Nanobody variants against a DUF7734 domain-containing protein

Target, a DUF7734 domain-containing protein from Cyanophyceae (possibly a single domain of it): MRALPWPLALERYSQDHPQEVLRVEVESEGESDLVLIYRGYSSSLRRPTPPDPEAAVIPPQARFLQLERLAAPYHPERSRVLAVYRNWGELTAWLAQEGIPVTE

Starting nanobody: EVQLVESGGGLVKPGGSLRLSCAASGRTSALPLMAWFRQAPGKEREFVSAIILGWIAVYADSVKGRFTISRDNAKNSLYLQMNSLRAEDTAVYYCAASMSPKWVYVPGLYQYWGQGTLVTVSS

In silico complex, binder last:
């Protein structure tokens, strides 16, 4: 399997794991965003006005901050956290264990 | 074409409860994003709550713990249970839907809108 950009790797994982919701915090151009990824779809929860509605929700230059794997069903006030990955090394190690190599 | 019709607005005292309904009709039976927005007089339309991909509920911080969004997928109906209502919740509430789950908080990217239902919270 060819290595993927990390946002696409998360979408790939989520396609195969409908029992999980991914909640990822990212930074781009000095602004943070909170993104939910489920069944291969990404949804932005903090960005009020994207410059292009067809642009990727997580831009290619975005910096990974943190990922939480949440059990379905999703409860916005009471999340069931399965795992937390707090840096690039933890993220990429986990995805490699899942058979999803990531490009830098 | 999708059409959205809100109902359930009215006058309620502070601390009270109200349940809004939104009936969706038209050719599509599944909408990946349905949401409630509200607009108070003299203010911009603001996000209240959404259901993503049929069941993932998200909320604006100002309503968390007080409002509950739900969807009946068989009827294509969206609901908003509003508890512990405050004067600040007074607004016209709009049901909205989008064919894309990407931009949840952006009203300009929702393709379908209802006409709105007025909620007044007043003693």

The site spans target strands bearing Tyr38 and Tyr41 to Ser44, a loop from Leu45 to Val57, and another loop around Tyr74. The binder's CDR2 lies mainly against Tyr38 and the Tyr74 loop, while CDR3 follows the Ser44 strand and the loop beyond it. Numbering is sequential along each chain, with no antibody scheme. All structures and binding outcomes here are computed, and none has been measured.

The first candidate is Pro101Gly in CDR3, where the proline rests on target Tyr41 and its backbone hydrogen-bonds to Ser43. Swapping in glycine is predicted to leave a far weaker binder. The variant cannot be placed reliably on the target. Glycine probably costs both the ring's packing and its restraint on the loop.

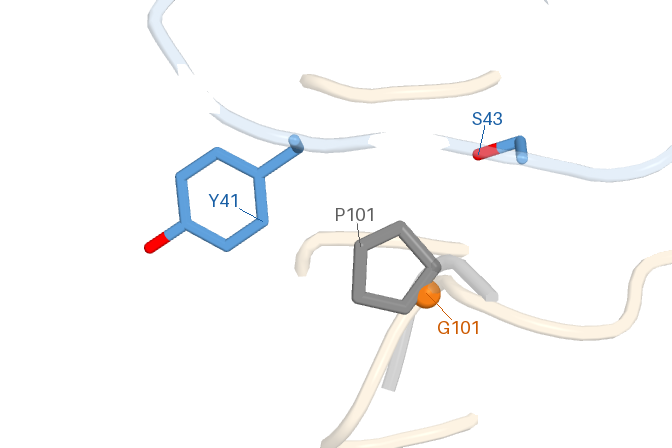
Pro101Gly beside target Tyr41 and Ser43, with the old side chain gray, the new one orange and target residues blue. Throughout, dashed lines are the polar contacts of just the one model drawn; a bond that most other predictions lack is treated as absent in the text.

Trp103Tyr changes a CDR3 residue that contacts target Ser44, Arg47, Pro50, Pro53, Ala56 and Val57 and hydrogen-bonds to the Pro53 backbone. With tyrosine in place, predicted binding is far weaker than for the running best. No dependable pose emerges, which suggests that a smaller side chain cannot reproduce the indole's broad surface and well-placed hydrogen bond.

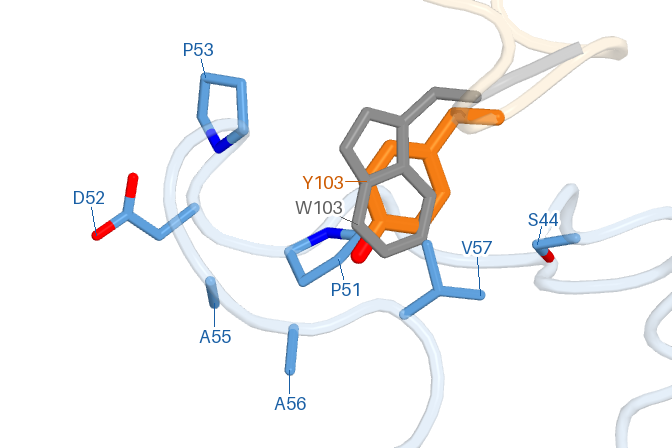
Trp103Tyr among target residues including Ser44, Pro53, Ala56 and Val57.

Lys102Tyr alters the neighboring lysine, which pairs backbone to backbone with target Ser44, lies against Val57 and hydrogen-bonds to the backbones of Glu54 and Ala55. Computed binding goes down sharply, and the binder's placement becomes uncertain. A rigid aromatic ring probably cannot reach the loop's carbonyls as lysine's flexible, amine-tipped chain does.

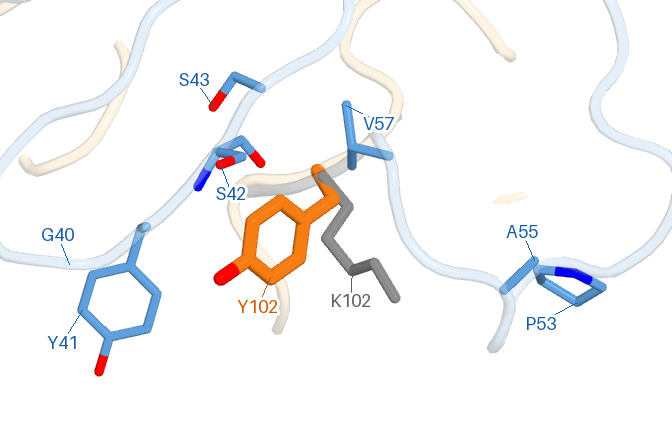
Lys102Tyr laid onto the earlier design's pose, near target Tyr41, Ser43, Pro53, Ala55 and Val57.

Pro101Tyr puts an aromatic residue in place of the proline that meets target Tyr41 and Ser43. This variant is predicted to bind far worse, and its model is too uncertain for contacts to be read. Extra surface apparently does not replace proline's compact shape and fixed backbone.

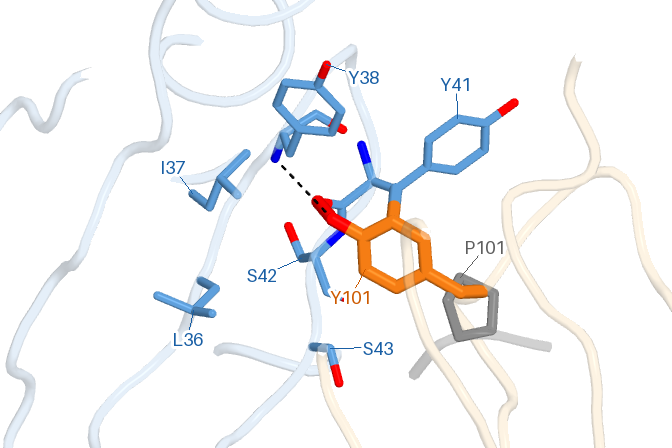
Pro101Tyr with target Leu36, Tyr38, Tyr41 and Ser43.

Trp55Pro is in CDR2, where the tryptophan hydrogen-bonds to target Tyr38 and lies against Tyr38, Ala72, Pro73 and Tyr74. With proline, the binder is expected to bind far more avidly, and this becomes the running best. Pro55 still touches Tyr38 and Pro73 and now pairs its backbone with that of Tyr74, while binder Ile56 gains contact with target Val21. The smaller, stiffer residue may let CDR2 settle closer.

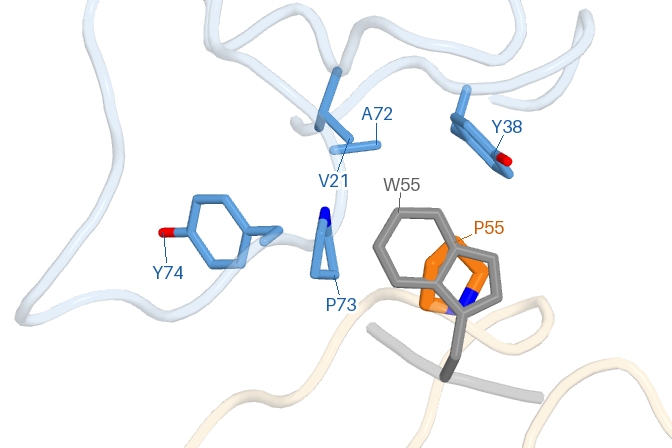
Trp55Pro with target Val21, Tyr38, Ala72, Pro73 and Tyr74.

Tyr59Arg replaces a CDR2 tyrosine that leans on target His75 and Pro76. The variant behaves as an improved binder in the predictions and is carried forward. Arginine keeps the Pro76 contact and forms a salt bridge with target Glu77, so a polar partner for that carboxylate is the likely benefit.

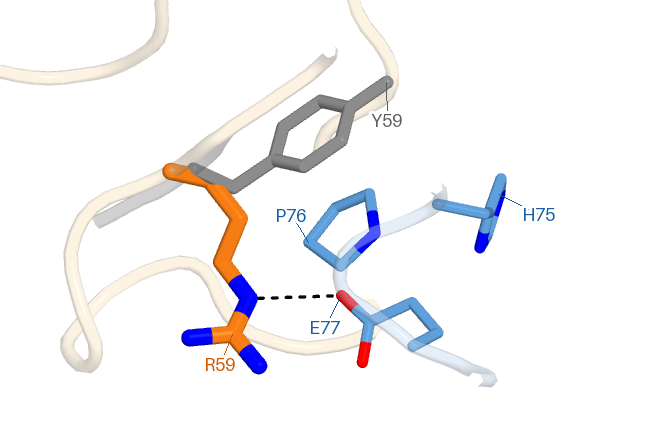
Tyr59Arg with target His75, Pro76 and Glu77.

Val104Ala trims a CDR3 side chain that sits against target Leu45. The swap is predicted to leave a much weaker binder. Alanine only grazes target Ser44, although binder Trp103 gains contact with target Arg47. The loss of nonpolar cover for Leu45 plausibly outweighs that gain.

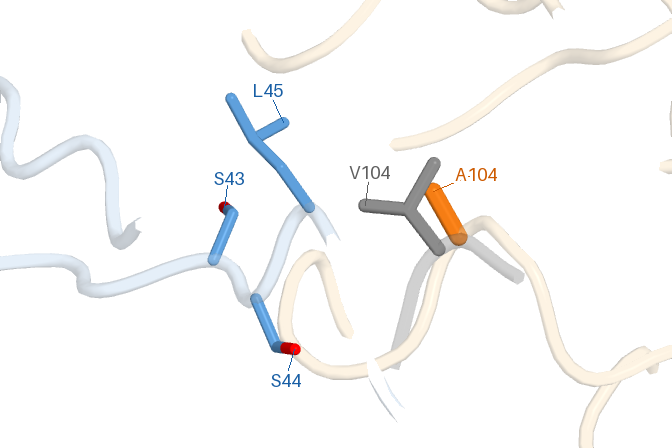
Val104Ala with target Ser43, Ser44 and Leu45.

Met99Thr changes a CDR3 residue with no consistent contact to the target. With threonine in place, computed binding is about the same as for the running best, which keeps methionine. Threonine also stays clear of the interface, presumably explaining the indifference.

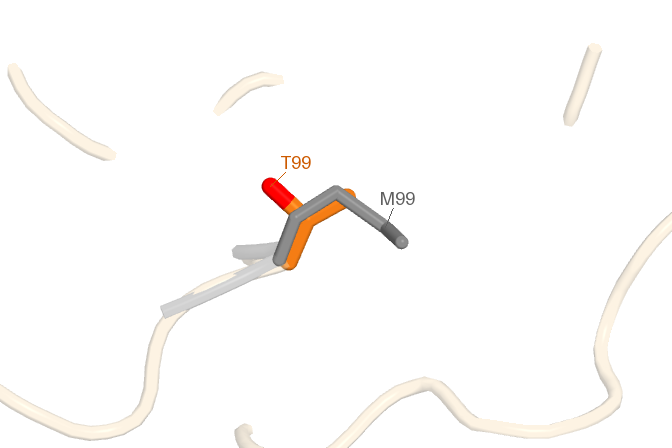
Met99Thr, with no target residue near enough to draw.

Tyr105Val replaces a CDR3 tyrosine that contacts target Leu45. Predicted binding goes up, and the change joins the running best. Valine touches both Leu45 and Arg46. A short, beta-branched side chain may fit this stretch more easily than a large ring and favor an extended backbone.

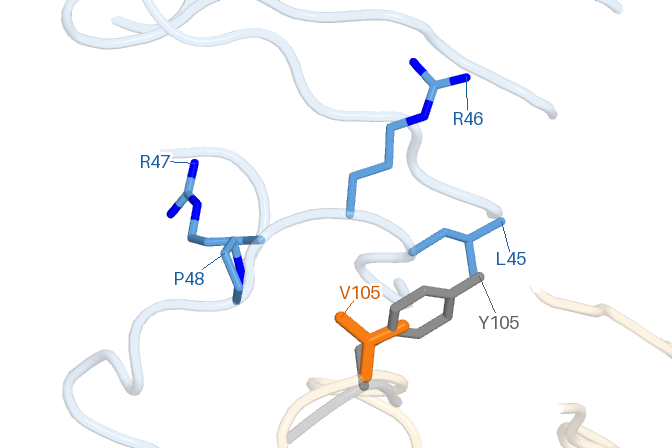
Tyr105Val with target Leu45, Arg46, Arg47 and Pro48.

Ile56Phe enlarges a CDR2 residue nestled among target Val21, Tyr38 and Tyr74. The variant is predicted to bind much worse. Phenylalanine reaches the same residues, but binder Pro55 loses its contacts with Tyr38 and Pro73 and its backbone bond to Tyr74. The ring seems to prop the neighboring residue away from the target.

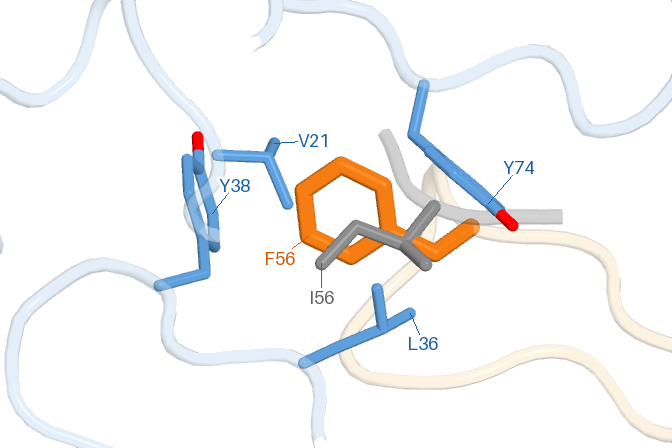
Ile56Phe with target Val21, Leu36, Tyr38 and Tyr74.

Ala57Thr is at a CDR2 position that pairs backbone to backbone with target Tyr74. With threonine, the binder is expected to bind much as before, so alanine stays. The pairing persists, and threonine adds hydrogen bonds to His75 and the Tyr74 backbone. These may merely replace bonds to water.

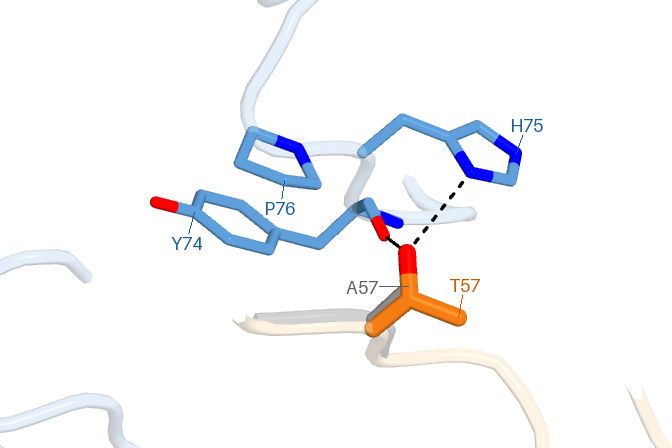
Ala57Thr with target Tyr74, His75 and Pro76.

Val105Thr introduces a hydroxyl where the binder's valine meets target Leu45 and Arg46. In the predictions the variant is equivalent to the running best, and valine is retained. Threonine holds on to Leu45 but not Arg46, suggesting that compact shape matters more here than the Arg46 contact.

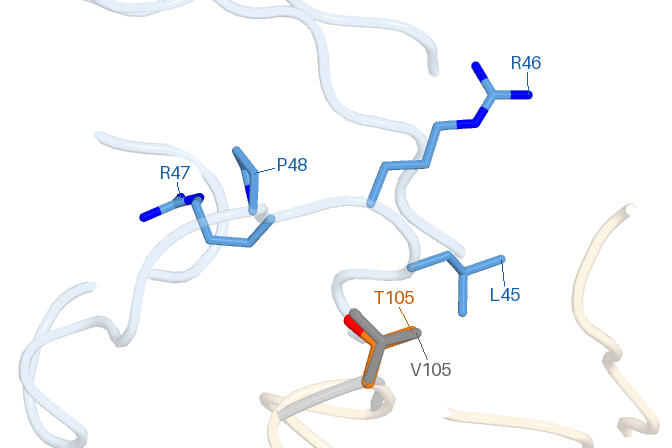
Val105Thr with target Leu45, Arg46, Arg47 and Pro48.

Trp103Ile removes the indole that, in the running best, lies on target Ser44 and Val57 and hydrogen-bonds to the Pro53 backbone. Swapping in isoleucine gives a weaker predicted binder. It just brushes Ser44 and Arg47, and binder Leu109 loses contact with Pro53. Isoleucine has no side-chain donor and is probably too small to span this space.

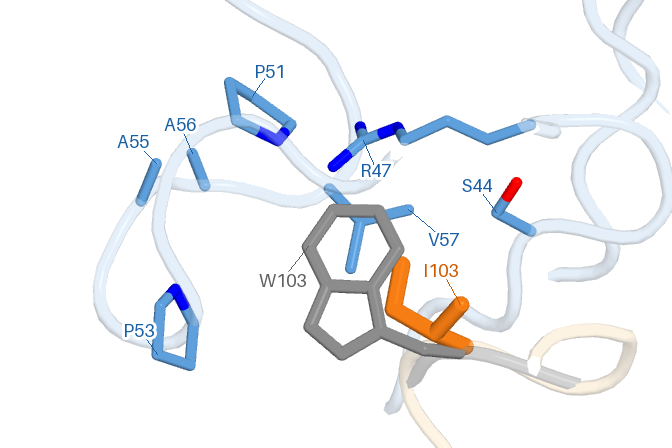
Trp103Ile among target residues including Ser44, Arg47, Pro53 and Val57.

Val106Ile lengthens a CDR3 side chain resting on target Pro48 and Pro50. With isoleucine in place, modelled binding roughly matches the running best, which is unchanged. Contact shifts to Pro50 and Pro51, apparently an even trade along this proline-rich loop.

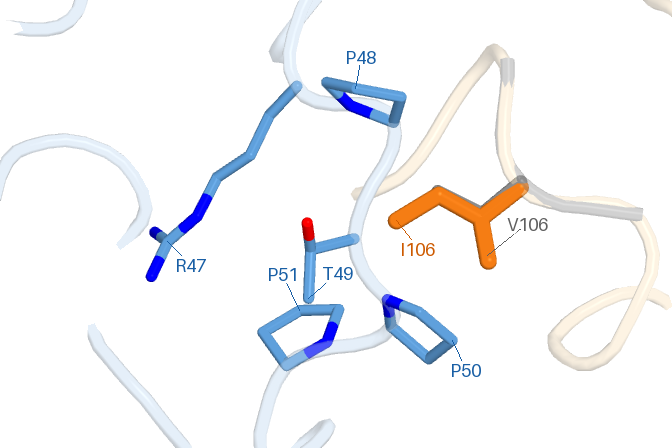
Val106Ile with target Arg47, Pro48, Thr49, Pro50 and Pro51.

Pro101Phe replaces the binder proline that still touches target Tyr41 and bonds through its backbone to Ser43. Computed binding goes down. Phenylalanine keeps both interactions, and binder Trp103 gains target Arg47, so the contacts do not explain the drop. Loss of proline's backbone restraint would fit glycine, tyrosine and phenylalanine alike. The earlier two were made in the starting design, so the sizes of the losses are not directly comparable.

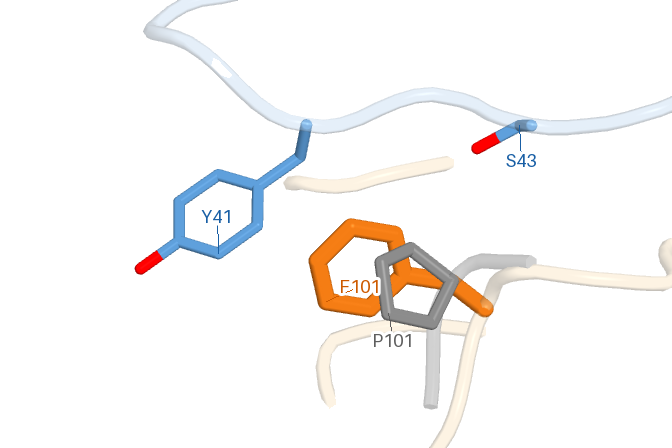
Pro101Phe with target Tyr41 and Ser43.

Val106Ser puts a small polar residue where the binder's valine meets target Pro48 and Pro50. The variant is predicted to bind about as well and is not carried forward. Serine hydrogen-bonds to the backbones of target Arg47 and Pro48, which may offset the lost packing.

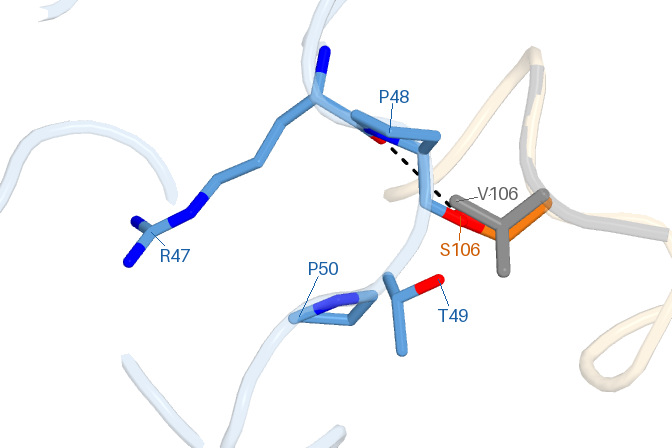
Val106Ser with target Arg47, Pro48, Thr49 and Pro50.

Val104Thr changes a binder valine that now contacts target Ser44 and Leu45 and pairs its backbone with that of Ser44. With threonine, the binder is expected to bind far less avidly, and no trustworthy pose results. The two residues are nearly the same shape, so the likely cost is burying a hydroxyl. Together with the alanine result, this points to a need for both bulk and nonpolar character.

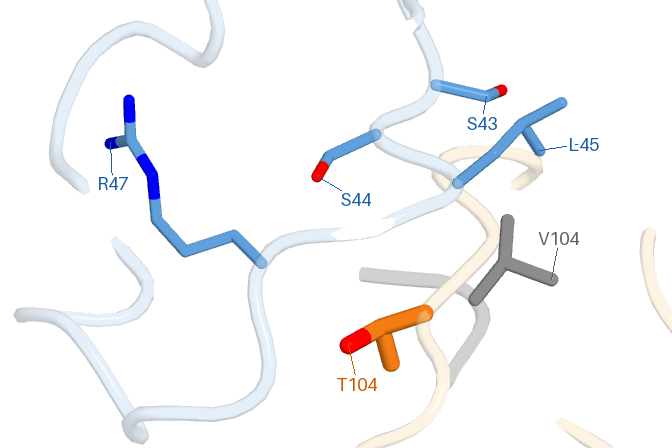
Val104Thr laid onto the earlier design's pose, with target Ser43, Ser44, Leu45 and Arg47.

Ala57Trp adds a large ring at the CDR2 position whose backbone pairs with target Tyr74. The variant is computed to behave much like the running best, which keeps alanine. Tryptophan preserves the pairing and adds contact with target Pro73 and His75. As with threonine, the backbone seems to be what counts.

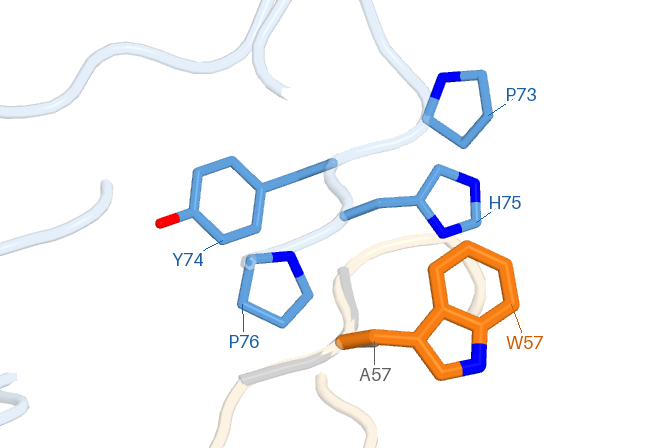
Ala57Trp with target Pro73, Tyr74, His75 and Pro76.

Arg59Asn replaces the binder arginine that rests on target Pro76 and forms a salt bridge with Glu77. The swap is predicted to leave an equally good binder, and arginine stays. Asparagine keeps the Pro76 contact and hydrogen-bonds to Glu77, implying that a neutral donor can serve as well as a charge.

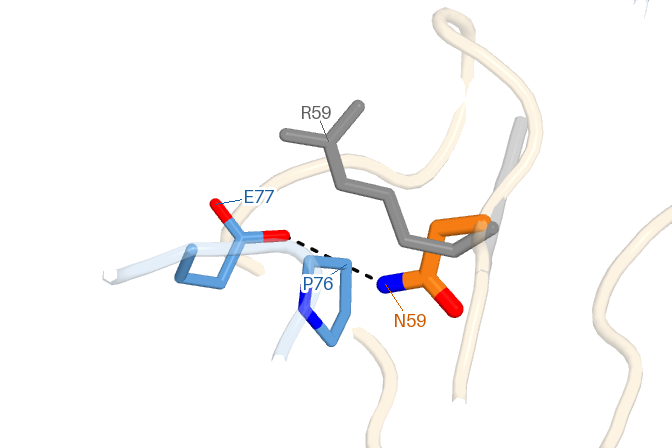
Arg59Asn with target Pro76 and Glu77.

The best design overall is Trp55Pro + Tyr59Arg + Tyr105Val. It has a confidently modelled interface and is predicted to bind far better than the start.

Final sequence: EVQLVESGGGLVKPGGSLRLSCAASGRTSALPLMAWFRQAPGKEREFVSAIILGPIAVRADSVKGRFTISRDNAKNSLYLQMNSLRAEDTAVYYCAASMSPKWVVVPGLYQYWGQGTLVTVSS

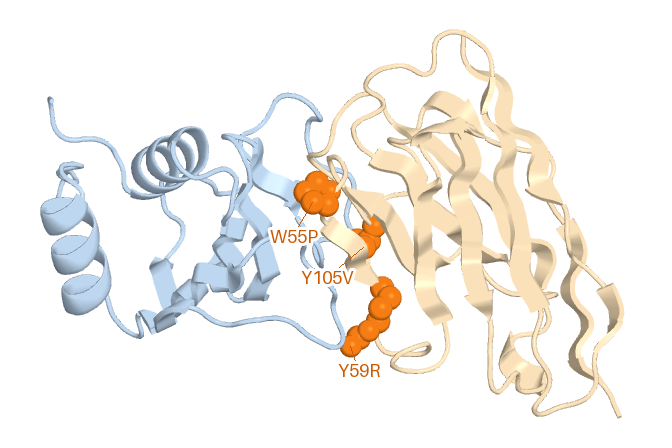
The final complex, with the target pale blue, the binder pale orange and the side chains that differ from the start as orange spheres.

Against this target, the predictions favor a binder that pairs backbone with backbone in two places: CDR3 residues 102 and 104 with target Ser44, and CDR2 residues 55 and 57 with target Tyr74. In CDR3 they favor a rigid proline at 101, a lysine at 102 that reaches the target loop's backbone, a broad, hydrogen-bonding tryptophan at 103 and a nonpolar valine at 104 against target Leu45. A compact, beta-branched residue suits 105. In CDR2 they favor proline at 55, isoleucine at 56 among target Val21, Tyr38 and Tyr74, and a donor such as arginine or asparagine at 59 for target Glu77.

Binder positions 57, 99 and 106 tolerate the changes tried, and new contacts at 57 and 106 bring no predicted gain. The changes to avoid are glycine at 101, aromatic rings at 56, 101 or 102, a smaller side chain at 103, and a smaller or more polar one at 104.